The target is antibiotic biosynthesis monooxygenase from Gammaproteobacteria.

Target sequence: MLGIVAVLQAQAGKGDALAAEMNKIAAEVRKEEGNHAYNVHQSLDDKDVVMIYEQYTDQAALEAHRENMKGLGGGLKDLLAGRPDVKLFQLAQ

Starting binder: SEAFSESFDELFEDFLRRFEEAKRNGEARAFIREVYQNDDLFVIFLTAFAEYPLGRISEEQERLLDDMFDAYEEFLEEEAESQ

The two are predicted to dock like this:
Amino acid sequence: MLGIVAVLQAQAGKGDALAAEMNKIAAEVRKEEGNHAYNVHQSLDDKDVVMIYEQYTDQAALEAHRENMKGLGGGLKDLLAGRPDVKLFQLAQ
Amino acid sequence: SEAFSESFDELFEDFLRRFEEAKRNGEARAFIREVYQNDDLFVIFLTAFAEYPLGRISEEQERLLDDMFDAYEEFLEEEAESQ
């Protein structure tokens, strides 16, 4: 089980719009057989900071997710203020 | 989908080659503007951040991505200033 933490910076005052757009993407990503979580969070300290927690069965599921993303995400270009920070994790058990 | 016949890896490699060529020709800014205006290119660019933590790219590709992301941030700052 792979986990991803993605932290996104919204343009000033667009944090709610960014979170809403990410929830639209989340609804599509949750249809993927290998996706187990796609949870959108806003920072309590800064509403323009959005965090996504994701889970995938394995590397193949993550690669399938990337292929599916080719048709998603275009609505983010006017919402993002910079480089997303993405980190990958293995479920520790 | 039928809309994309190429795999993500093929699109990503082509994307990096195009940026490297643009940078060499002094056209990095123009390339970032093209990316910003084209939803398909923007999605490839946006998902490039997932390749960073996977360790599946060379040191040279990492440097190209860093340069491209720096150019993107500069582009956004300039667009904000001209509004």

All structures and binding outcomes below come from computation, not measurement.

Step 1 applies A3K/Y36T/V43S to the starting binder, and predicted binding is improved. In helix 3, Val43 lay against target Lys70 and Gly73, whereas Ser43 hydrogen bonds to the backbone of both and of Met69. A small hydroxyl plausibly suits this exposed stretch of backbone. In helix 2, Thr36 only grazes target Lys77, giving up the tyrosine's hydrogen bonds to Lys77 and Asp78. Position 3 stays free of lasting contacts. The changes cannot be credited separately, and together they form the new template.

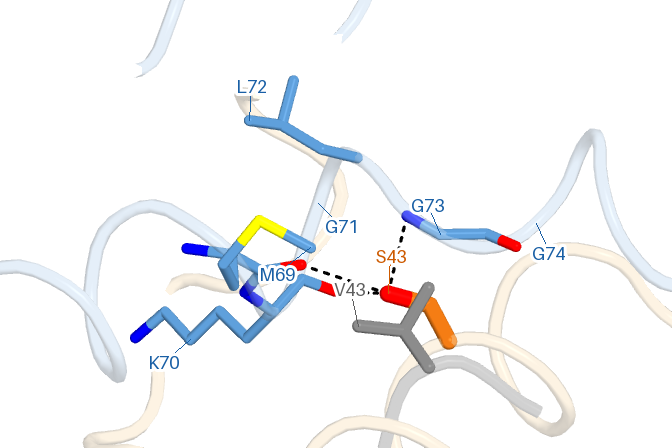
V43S beside target Met69 to Gly74, with the old side chain in gray, the new one in orange and target residues in blue. The close-ups each come from a single predicted structure, whose polar contacts are dashed; only those that persist from model to model count as bonds in the text.

Step 2, F42E/S43A, is expected to reduce affinity. Phe42 in helix 3 covered target Leu76, Lys77 and Leu80, but glutamate keeps only Lys77. Ala43 cannot make the serine's hydrogen bonds, and the binder shifts on the target. Either a charge facing leucines or the missing hydroxyl could be responsible. The template stays.

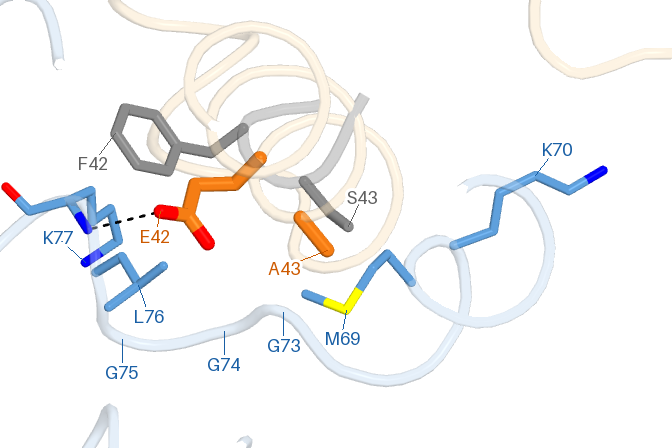
F42E and S43A near target Lys70, Gly73, Leu76 and Lys77.

In step 3, P53A/D70M is computed to be favorable. At position 53 of helix 3, proline touched target Leu88. Alanine meets Val86 instead, while the binder's Leu54 takes up Leu88, perhaps a better fit to these nonpolar strand residues. In helix 4, Met70 forfeits the aspartate's salt bridge to target Arg83, so that bridge appears dispensable. Both changes enter the template.

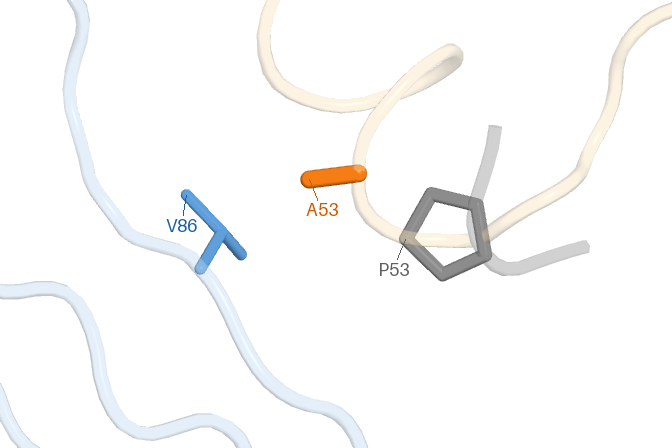
P53A next to target Val86, with the old binder superimposed on the new pose.

Step 4 introduces F69M/L76V in helix 4, which is expected to hurt. Met69 still lies against target Arg83, but lacks the flat ring that can support an arginine side chain. The shorter Val76 leaves target Ala81 and touches Gln11. Either change may loosen the helix's hold on this target loop, and neither is kept.

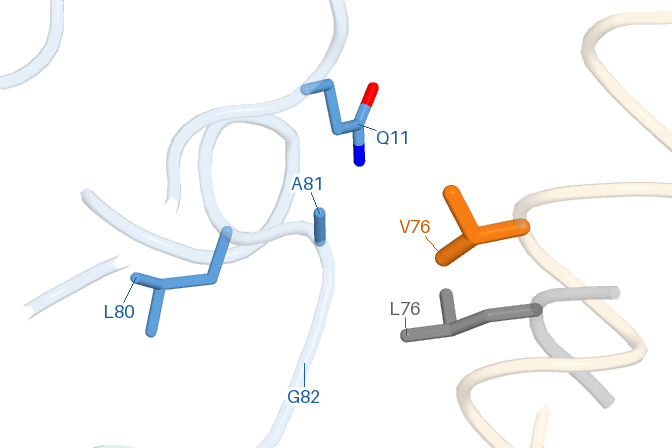
L76V with target Gln11, Leu80, Ala81 and Gly82.

E51A, in step 5, is predicted to be advantageous. Glu51 in helix 3 formed a salt bridge with target Arg66, and alanine has no lasting contact. Meanwhile, binder Leu54 reaches Arg66 and binder Glu73 regains a hydrogen bond to the backbone of target Arg83. An exposed salt bridge may barely repay the cost of shedding water, and removing it might let the neighbors settle. Ala51 joins the template.

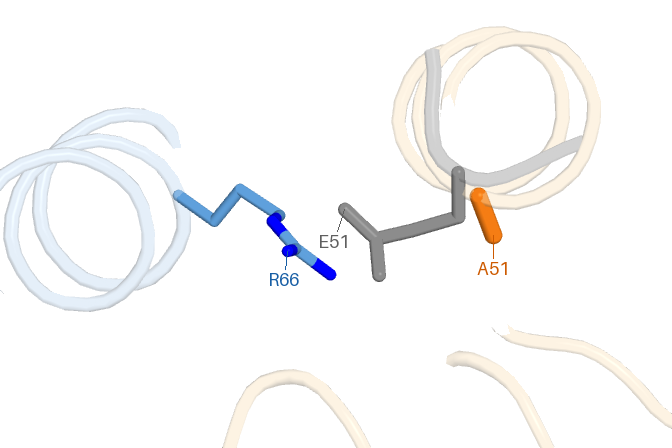
E51A opposite target Arg66.

Step 6 makes F8V/M70D, and predicted binding is improved. Phe8 in helix 1 leaned on target Arg66. Valine fits against Arg66, Glu67 and Lys70 and retains the backbone hydrogen bond to Glu67, suggesting that a compact side chain sits well here. Asp70 restores the starting residue without its salt bridge and, like the methionine, has no stable target contact. The contacts point toward Val8, though its effect is not isolated. The pair is carried forward.

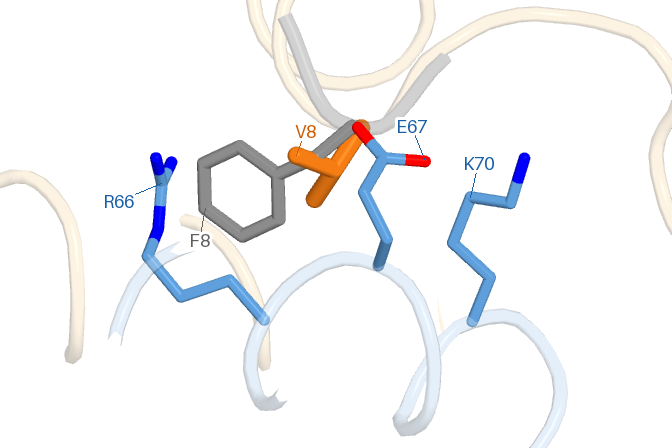
F8V among target Arg66, Glu67 and Lys70.

For step 7, T47I/F69A/Y72F, predicted binding is sharply reduced. In helix 3, Ile47 reaches target Met69 and Lys70, where threonine had no lasting contact. In helix 4, Ala69 offers target Arg83 much less surface than the ring did, and Phe72 drops a hydroxyl while keeping target Gly82 and adding Leu80. Any of these could contribute to the loss, and the template stands.

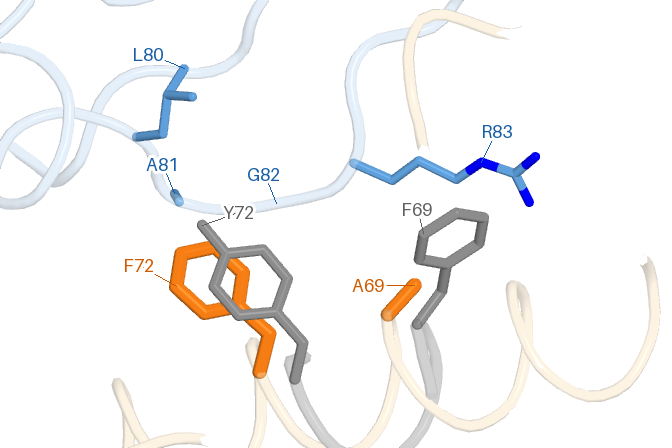
F69A and Y72F along target Leu80 to Arg83.

Step 8 is L46F, and predicted binding is essentially unchanged. Leu46 in helix 3 rested on target Gly73, and phenylalanine extends to Met69, Leu76 and Leu80 as well. This nonpolar patch seems to have room for a ring, but the wider contact brings no clear gain. The template keeps leucine.

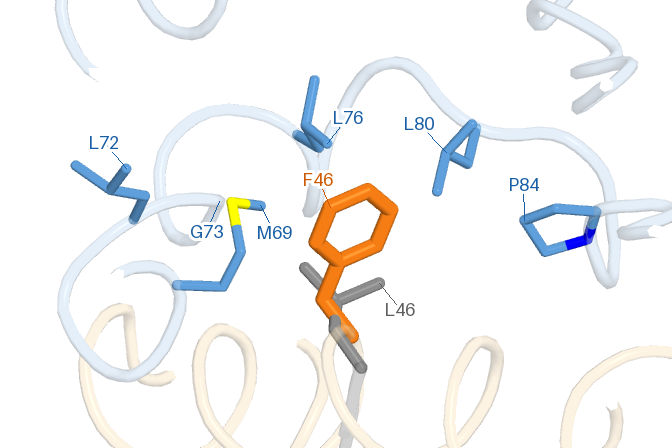
L46F facing target Met69, Gly73, Leu76 and Leu80.

Step 9 combines L54I/F69Y/Y72F and is computed to be strongly unfavorable. Ile54 preserves contact with target Leu62 and Leu88 and adds Arg66. Tyr69 stays on target Arg83, and Phe72 on Gly82. Binder Phe49 and Glu73, however, no longer lie against Arg83, so moving a hydroxyl from one ring to the other may disturb the fit around that arginine. The changes are dropped.

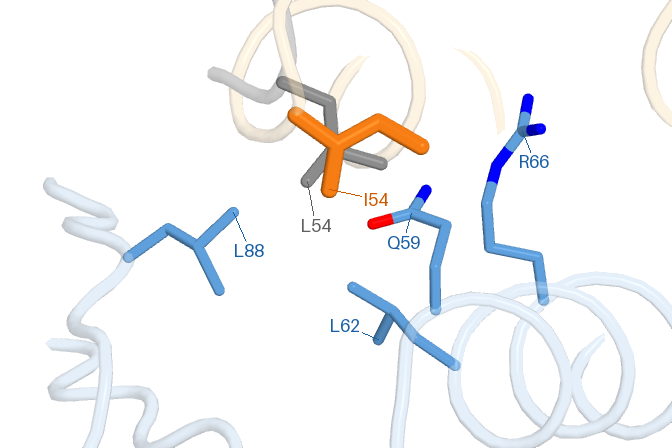
L54I with target Leu62, Arg66 and Leu88.

In step 10, L11E/F49M is predicted to be highly damaging. In helix 1, Glu11 replaces leucine's nonpolar contact with target Lys70 by a salt bridge, while binder Phe4 and Glu6 lose their hold on that lysine. In helix 3, Met49 keeps target Pro84 but loses Arg83. Both basic residues may prefer nonpolar support along their side chains, though the two effects cannot be separated. The template is retained.

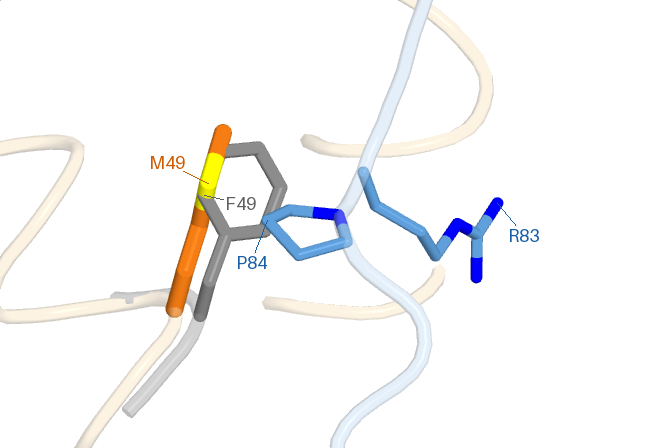
F49M beside target Arg83 and Pro84.

Step 11, D40A/Y72F, is expected to reduce affinity greatly. Position 40 in helix 3 has no stable target contact with either residue, and Phe72 touches target Gly82 as tyrosine did. Binder Glu73 again slips off the side of target Arg83, but the contacts hardly explain so large a loss. Every design with Y72F has fared much worse, which implicates the hydroxyl, although the change has not been tested alone. Asp40 and Tyr72 remain.

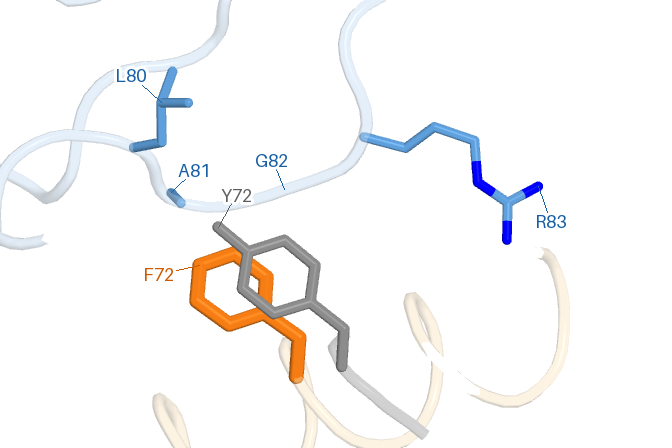
Y72F near target Leu80, Ala81, Gly82 and Arg83.

The step 12 pair, T47I/L54A, is predicted to be tolerated, with no clear gain. Ile47 picks up target Lys70, while Ala54 leaves target Leu62 and merely brushes Leu88. Either the effects offset each other or neither contact matters much. The template does not change.

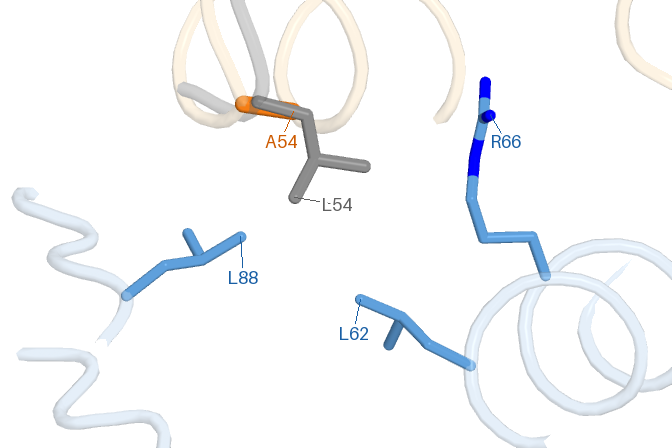
L54A opposite target Leu62, Arg66 and Leu88.

Step 13 joins L46F/T47I, and the result is computed to be unfavorable. Phe46 spreads over the same target residues as in step 8, and Ile47 touches target Met69 and Lys70. Since L46F alone was neutral, isoleucine seems costly in this setting, possibly because two enlarged neighbors crowd Met69. Leu46 and Thr47 stay.

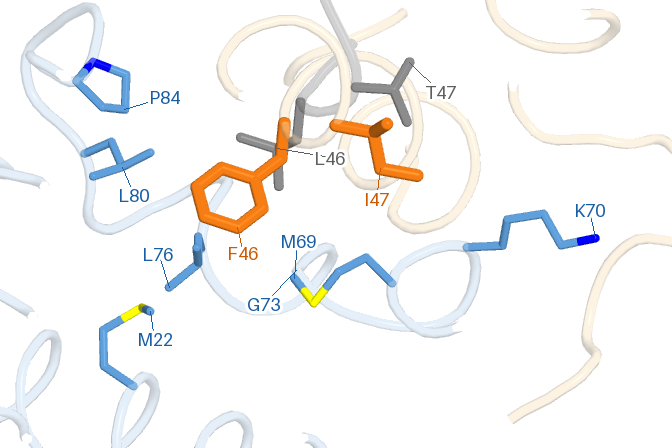
L46F and T47I around target Met69, Lys70, Leu76 and Leu80.

With V8K/F69Q/E73L in step 14, predicted binding is greatly reduced. The complex is too uncertain for new contacts to be read. Chemically, Lys8 would bring positive charge near target Arg66 and Lys70, Gln69 removes the ring from target Arg83, and Leu73 replaces the glutamate that hydrogen bonded to that arginine's backbone. These explanations are tentative, and nothing is carried forward.

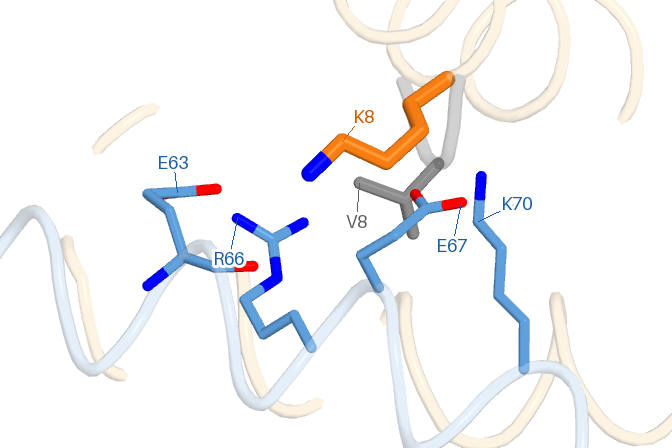
V8K with target Glu63, Arg66, Glu67 and Lys70.

Step 15, D9Y/F69G, is expected to hurt. Asp9 in helix 1 formed a salt bridge with target Arg66, and tyrosine finds no lasting partner. Gly69 trades the ring's contact with target Arg83 for a backbone hydrogen bond, and glycine tends to weaken helices. Binder Phe4 and Glu6 also let go of target Lys70. Either change could account for the decline, and the template is kept.

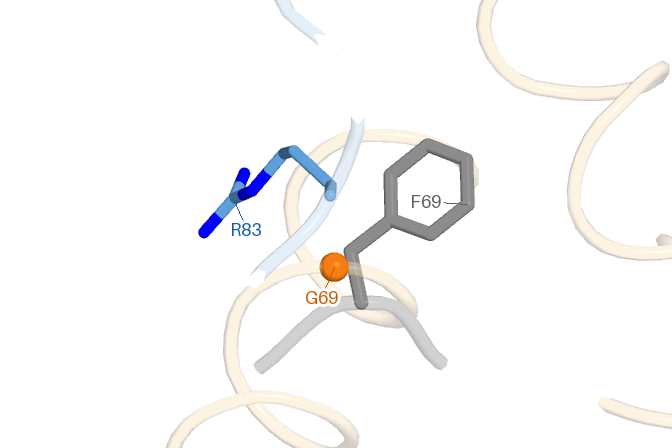
F69G next to target Arg83.

In step 16, E6W/V8W/L54V is computed to be strongly unfavorable. Trp6, in the N-terminal loop, keeps the backbone hydrogen bond to target Lys70, and Val54 still meets target Leu62 and Leu88. Trp8 holds target Arg66, Lys70 and the backbone hydrogen bond to Glu67, but no longer nestles against that glutamate. Excess bulk at position 8 would fit with step 6, though the contacts change too little to settle the cause. The changes are discarded.

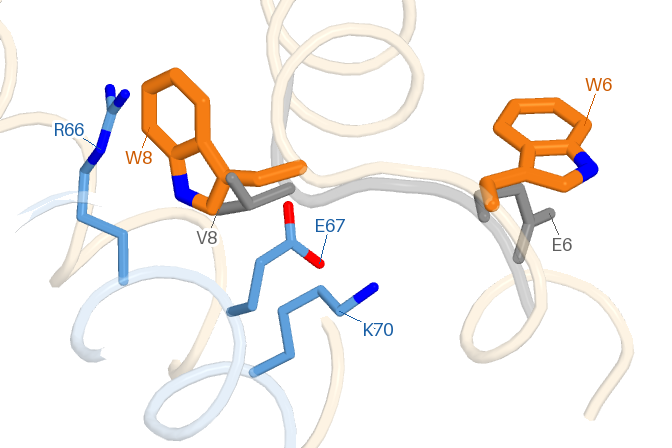
E6W and V8W beside target Arg66, Glu67 and Lys70.

The best design is the template from step 6, carrying A3K/F8V/Y36T/V43S/E51A/P53A. Its predicted binding is far better than that of the starting binder, and its interface is modelled with confidence.

Final binder: SEKFSESVDELFEDFLRRFEEAKRNGEARAFIREVTQNDDLFSIFLTAFAAYALGRISEEQERLLDDMFDAYEEFLEEEAESQ

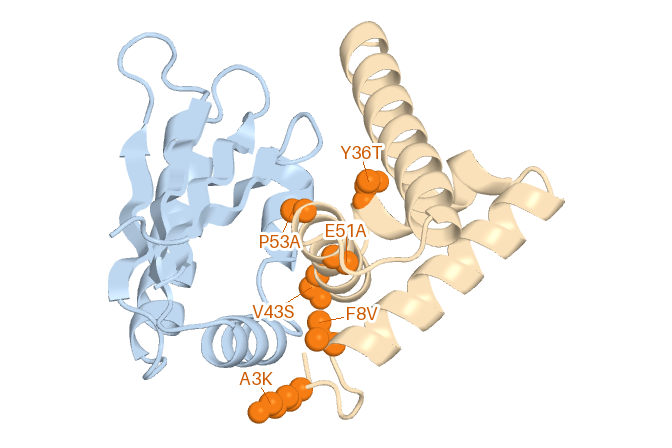
The final complex, with the target in pale blue, the binder in pale orange and side chains that differ from the start as orange spheres.

Against this target, the predictions favor nonpolar and aromatic support for its exposed basic residues, with small side chains where the fit is close. Around target Arg66, Glu67 and Lys70, they favor compact Val8 and nonpolar Leu11, alongside backbone hydrogen bonds from binder positions 4, 6 and 8. Along target Gly71 to Leu80, they favor aromatic Phe42 and small, polar Ser43, although the serine's early hydrogen bonds do not persist in the final model. Position 46 accepts leucine or phenylalanine. At target Gly82 to Pro84, the preferred binder residues are Phe49, Phe69, Tyr72 and Glu73, with Leu76 on target Ala81. Alanine suits binder positions 51 and 53, while Leu54 appears less critical.

Binder Asp9, Asp39 and Arg56 form salt bridges with target Arg66, Lys77 and Glu63, but charge pairing is no guarantee of a predicted gain, as Glu51 shows. The predictions argue against removing the Tyr72 hydroxyl, replacing Phe49 or Phe69, placing glutamate at 11 or 42, putting a large or positive residue at 8, and enlarging 46 and 47 together. Most of these cautions rest on combined changes, so the share of each position remains uncertain.